# Mutations in a minibinder against ribosomal silencing factor RsfS

Target, RsfS from Eubacteriales: MESGLVFEQVIQALQEKKAQNVKAIDISELTTIAQYFVICSGTSVTHIKTLADFVEEKLLESGVHCLHREGYNSARWILLDYGDVVVHIFHEEDREFYGLERLWQDGKPVPLAETQVAKA

Starting minibinder, 92 residues: PSLEEVLRGIERRAKRLGLEELAEEIRRLYERVKRRGYEPEALAELKRRMRFMARRLFILETVEENPEEFEAAGINLEDVPPLGYFSKLERQ

The site on RsfS spans a loop containing T31, T32 and I33, strands bearing H68, E70, W77, L79 and D81, and a helical region with F97, Y98, L100 and L103. The binder faces it mainly with helix 3. The structures and outcomes described here are all computed predictions, not measurements. Each round mutates the reference, meaning the best binder design so far.

1. Problem: How does F52R, in helix 3, fare? Solution: It comes out far behind in the prediction. Binder F52 rests against target H68 and E70, whereas the arginine variant cannot be placed reliably. Although arginine could pair with a glutamate, a flat hydrophobic ring seems to suit this surface better.

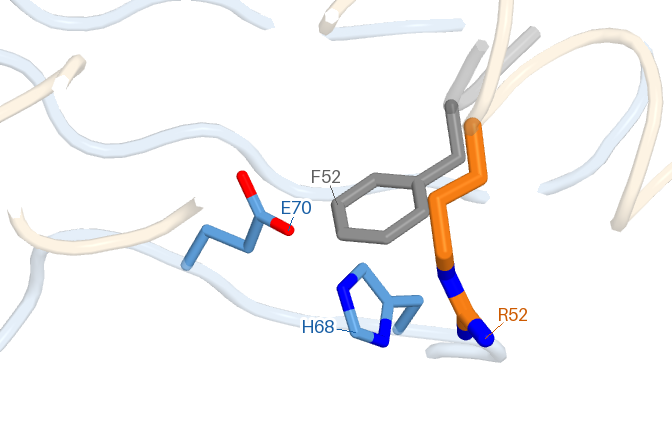
F52R overlaid on the reference pose, with the old side chain gray, the new one orange, and target H68 and E70 blue. Dashes in these pictures mark polar contacts in a single prediction; the description keeps to bonds found in a majority of the models.

2. Problem: What follows from R51E, in helix 3? Solution: The prediction puts it far behind. Binder R51 forms a salt bridge with target D81 and hydrogen bonds to the backbone of target I33 and G83. The variant has no dependable binding mode, plausibly because glutamate repels the aspartate.

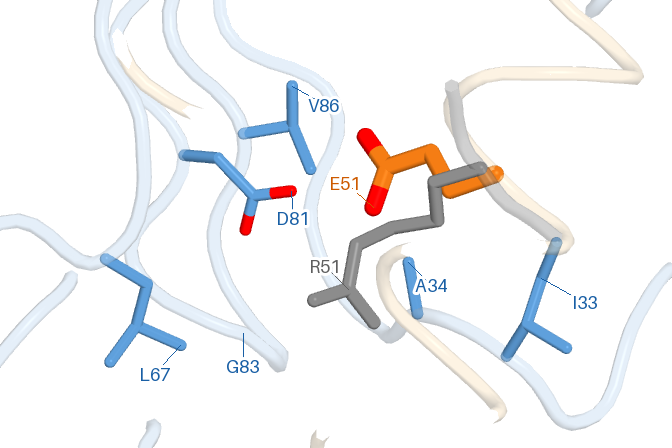
R51E overlaid on the reference pose, near target I33, D81 and G83.

3. Problem: Where does K47F, in helix 3, rank? Solution: Far behind in the prediction. Binder K47 donates a hydrogen bond to the backbone of target T32 and lies against target I33. A phenyl ring cannot supply that bond, which may explain why no convincing complex emerges.

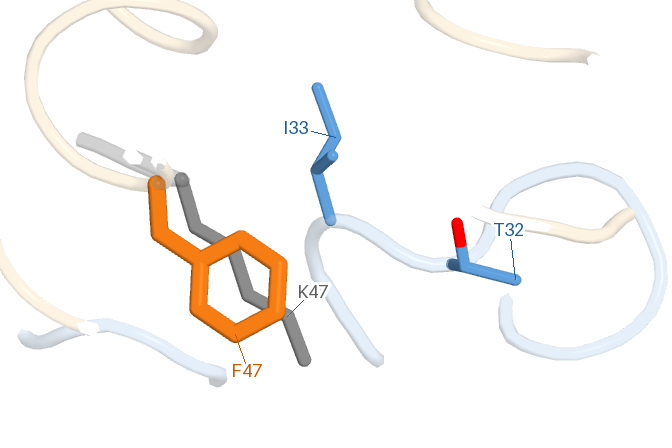
K47F overlaid on the reference pose, beside target T32 and I33.

4. Problem: How does R48E/R55D, both in helix 3, compare? Solution: The pair comes out far behind, with its placement uncertain. In the reference, binder R48 touches target L67, while binder R55 forms a salt bridge with target E70 and meets target W77 and L79. Added negative charge probably suits these acidic strands poorly, but neither mutation can be blamed alone.

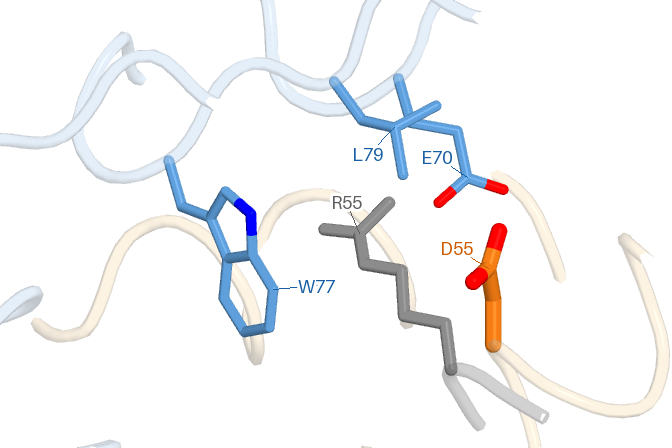
R55D overlaid on the reference pose, near target E70, W77 and L79.

5. Problem: What does V6D, in helix 1, do? Solution: It comes out ahead in the prediction and becomes the reference. Valine touches only target I33, whereas aspartate hydrogen bonds to target T31 and T32, including the T32 backbone. A carboxylate appears well matched to this loop's hydroxyl and amide groups. Elsewhere, binder F58 and T62 gain contacts with target R102.

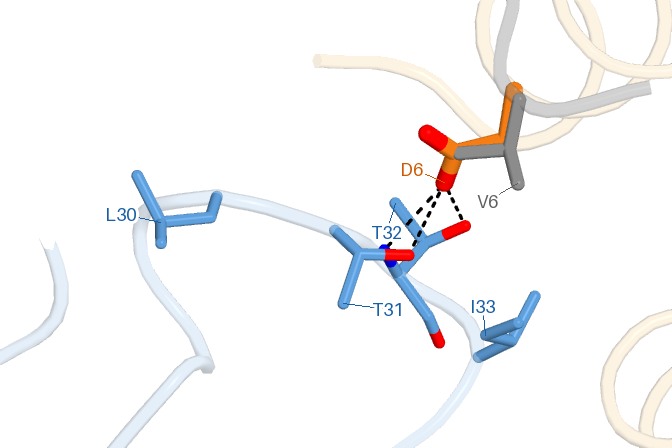
V6D beside target L30, T31, T32 and I33.

6. Problem: How does D6T, at the same position, fare? Solution: Threonine falls behind in the prediction, so D6 stays. It keeps a hydrogen bond to target T32 but loses those to target T31 and the T32 backbone. The binder also shifts and lets go of target R102. One hydroxyl apparently anchors the loop less well than a carboxylate.

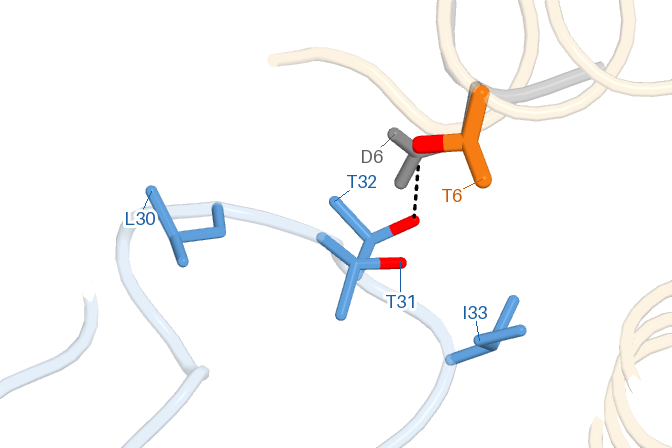
D6T beside target L30, T31, T32 and I33.

7. Problem: What follows from I75L/L83F, in a loop and helix 5 respectively? Solution: The pair comes out ahead, and both mutations are kept. Binder residue 75 touches target F97 before and after, while binder residue 83 has no consistent partner in either model. The binder gains contacts with the target's aromatic rings (F58 with W77, I59 with Y98, T62 with F97), but its links to target R102 and between binder F70 and target Y98 disappear. Repacking may explain the gain, which cannot be assigned to either mutation.

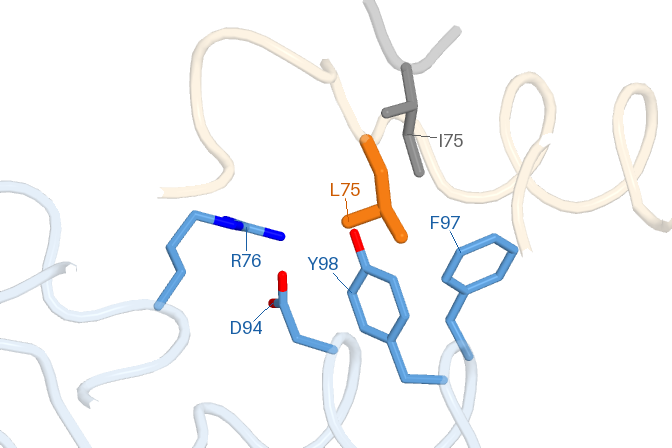
I75L near target R76, D94, F97 and Y98.

8. Problem: Where does R55L, in helix 3, rank? Solution: Far ahead in the prediction, making it the new reference. Arginine forms a salt bridge with target E70 and lies along target W77 and L79. Leucine gives up the bridge and nestles against target W77 and L100, while binder F52 moves from target E70 to L79. The patch is largely hydrophobic, so burying a charge there probably costs more than the salt bridge returns.

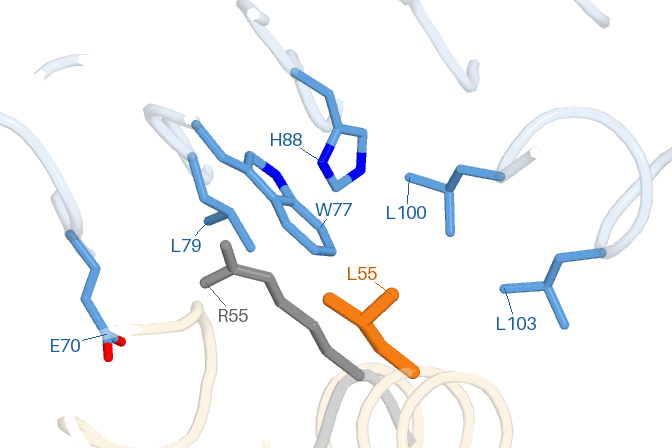
R55L among target E70, W77, L79 and L100.

9. Problem: What does F58L, in helix 3, do? Solution: It comes out behind in the prediction. Phenylalanine spans target G99, L100, R102 and L103, but leucine reaches only the two leucines. The smaller side chain seems to cover too little of this surface.

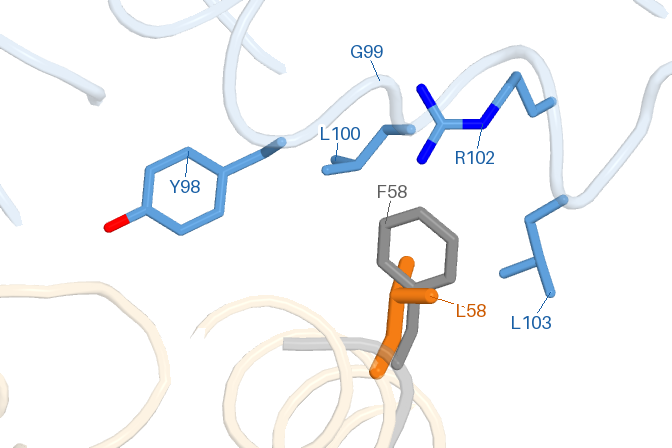
F58L near target G99, L100, R102 and L103.

10. Problem: How does F58W/I59L, both in helix 3, compare? Solution: The prediction has it about level, and the reference stays. Tryptophan keeps target G99, L100 and L103 but misses R102, while binder L59 retains target W77 and adds Y98. Elsewhere, binder F70 and A73 gain contacts as L55 and T62 lose some, so the effects may cancel.

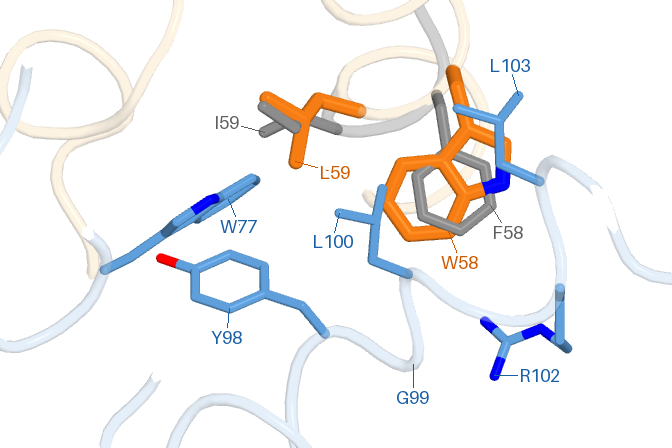
F58W/I59L near target W77, Y98, L100 and L103.

11. Problem: What follows from R51I, in helix 3? Solution: This variant comes out behind. Isoleucine still touches target I33 but lacks arginine's hydrogen bond to that backbone and its salt bridge with target D81. Binder R48 now meets the aspartate, apparently without making up the loss.

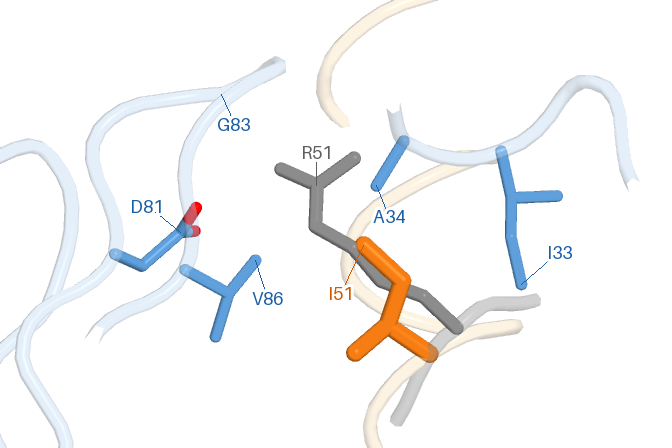
R51I near target I33, D81 and G83.

12. Problem: How does R51K fare? Solution: It comes out roughly level in the prediction, and R51 is retained. Lysine preserves the salt bridge with target D81, touches target I33 and V86, and bonds to the target backbone at G83 instead of I33. This suggests that a positive charge on a long, flexible chain matters more than arginine's exact shape.

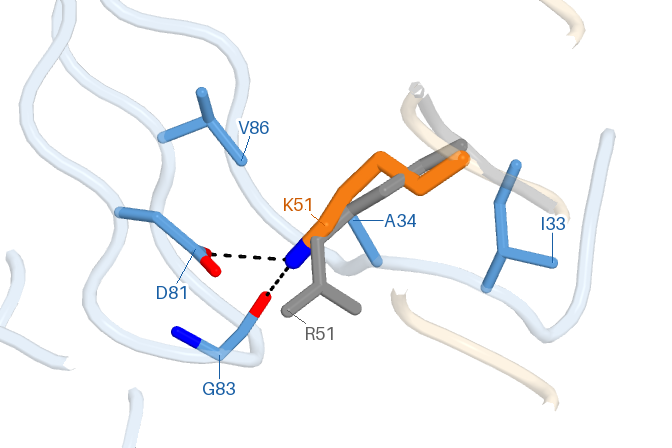
R51K near target I33, D81, G83 and V86.

13. Problem: Where does R51P rank? Solution: The prediction leaves it far behind, without a trustworthy placement on RsfS. Proline cannot replace arginine's bridge to target D81. It also lacks the amide hydrogen that helices rely on, so it probably distorts helix 3.

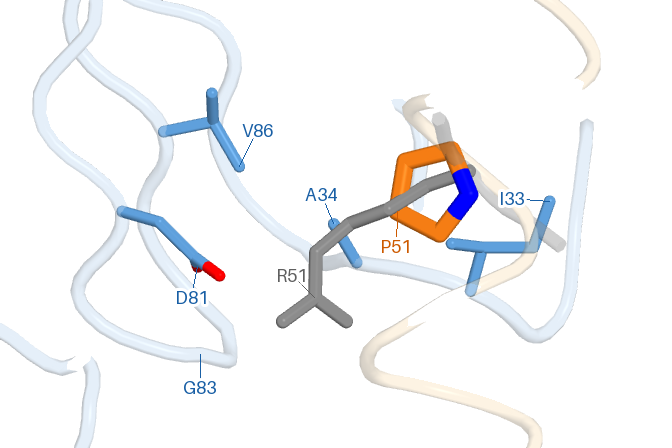
R51P near target I33, D81 and G83.

14. Problem: What does R51F do? Solution: Phenylalanine comes out far behind. It contacts target I33 and V86 but makes none of arginine's polar bonds, and binder D6 loses touch with target I33. Beyond the missing charge, a rigid ring may fit this spot awkwardly.

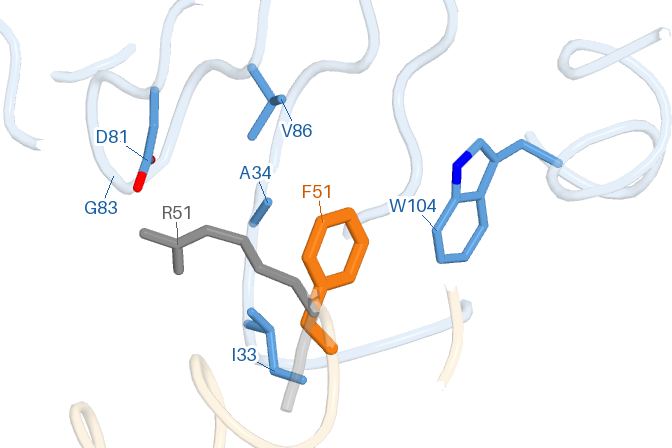
R51F near target I33, D81, V86 and W104.

15. Problem: How does F58Y, in helix 3, compare? Solution: The two designs come out about even, so F58 stays. Tyrosine still lies against target L100 and L103, and hydrogen bonds to target R102 and the backbone of target Y98 and G99. These new bonds may only repay the cost of taking the hydroxyl out of water.

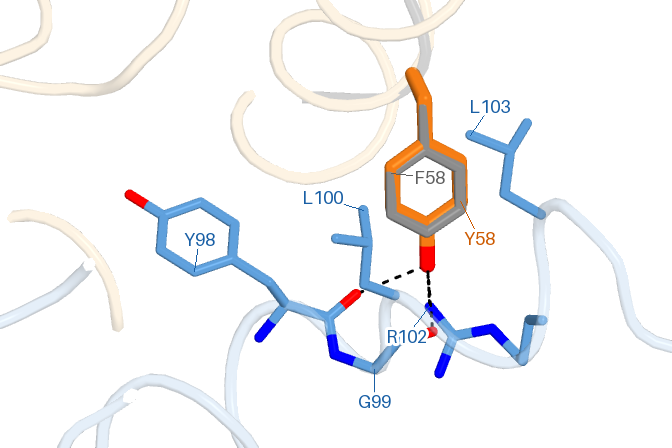
F58Y near target Y98, G99, L100, R102 and L103.

16. Problem: What follows from R51Q, in helix 3? Solution: It ends up behind in the prediction. Glutamine reaches target I33 and V86 but forms neither the backbone hydrogen bond nor the salt bridge with target D81. Only lysine matches arginine among these substitutions, so polarity without positive charge appears insufficient.

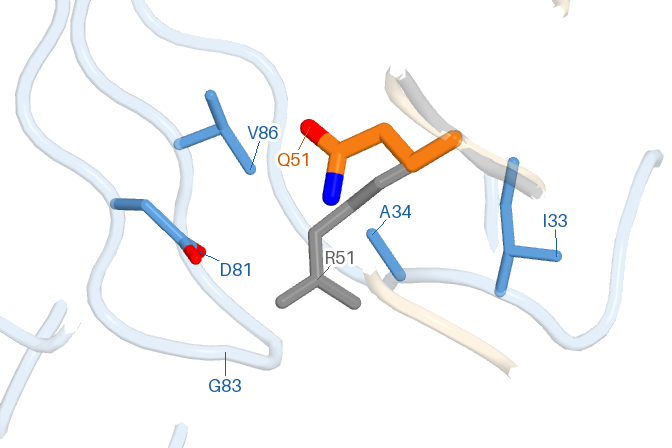
R51Q near target I33, D81 and V86.

17. Problem: How does N66M/V80R, both in loops, fare? Solution: The pair comes out behind. Binder residue 66 still touches target F97, and binder R80 keeps valine's contact with target W77 while adding a hydrogen bond to target Y98. Farther off, binder P1 and D6 lose contacts with target E29, T32 and I33. Those losses may matter, but the local contacts do not explain the result.

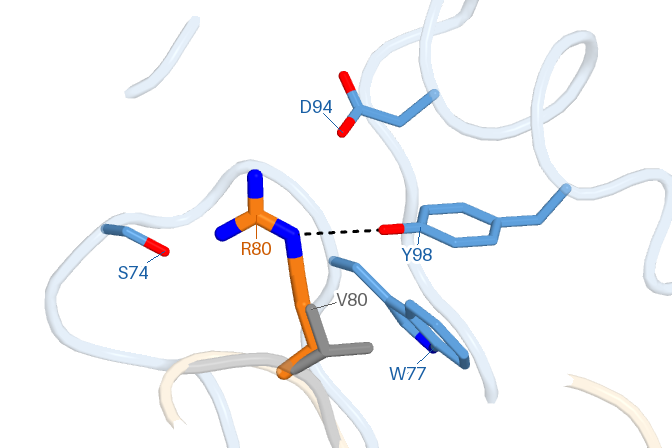
V80R near target S74, W77, D94 and Y98.

18. Problem: Where does F70Y/P82I, in helix 4 and a loop respectively, rank? Solution: Behind the reference in the prediction. Either ring at binder position 70 meets target F97. Binder P82 only grazes target E70, and isoleucine brushes target E70 and L79. Among other shifts, binder T62 trades target Y98 for a hydrogen bond to R102, and binder A73 loses its backbone bond to target R76. No single cause stands out.

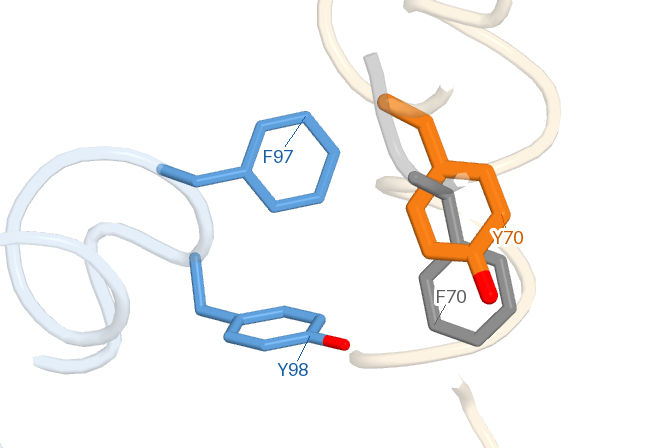
F70Y beside target F97 and Y98.

19. Problem: What does I59Y/A73D, in helices 3 and 4 respectively, do? Solution: It comes out behind in the prediction. Binder residue 59 leaves target W77 for Y98, and binder D73 merely skims target R76, where alanine makes a backbone hydrogen bond. Either loss could contribute, and the paired mutations leave their shares unknown.

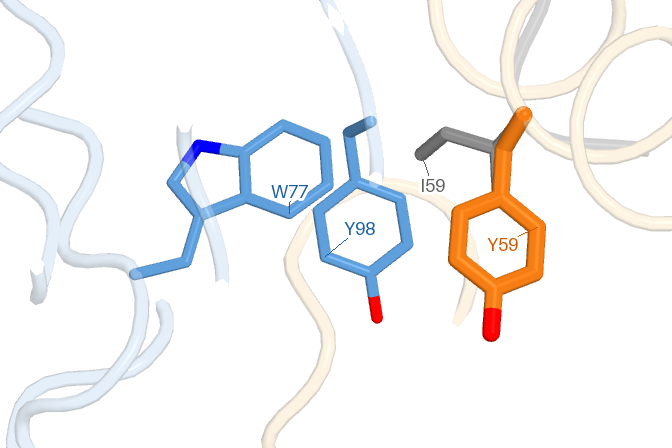
I59Y beside target W77 and Y98.

The best design overall carries V6D/R55L/I75L/L83F. It comes out far ahead of the start, with a confidently predicted interface.

Final sequence: PSLEEDLRGIERRAKRLGLEELAEEIRRLYERVKRRGYEPEALAELKRRMRFMALRLFILETVEENPEEFEAAGLNLEDVPPFGYFSKLERQ

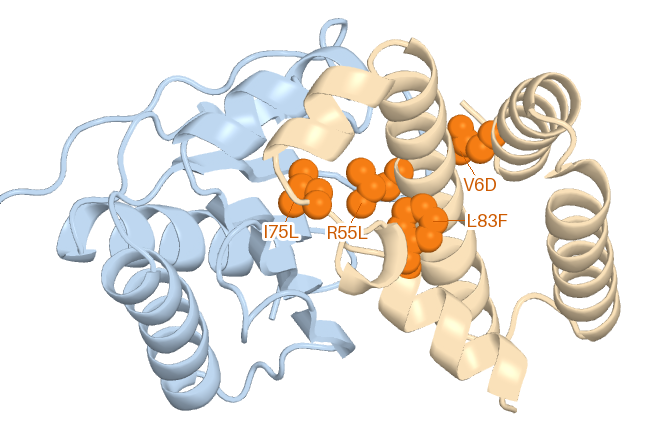
The final complex, with RsfS pale blue, the binder pale orange, and side chains that differ from the start as orange spheres.

The predictions favor a binder whose helix 3 carries the interface, with polar anchors beside a hydrophobic face. Position 51 needs arginine or lysine to pair with target D81, while binder K47 and D6 supply hydrogen bonds to the target loop around T32. The hydrophobic face does best with phenylalanine at 52, leucine at 55 against target W77 and L100, and an aromatic ring at 58 over target L100 and L103. Binder I59, F70 and L75 extend that face across target W77, F97 and Y98, though their separate contributions are untested.

The predictions disfavor neutral or acidic residues at binder position 51, especially glutamate, proline and phenylalanine. They also argue against phenylalanine at 47, arginine at 52, a charge at 55 and the smaller leucine at 58.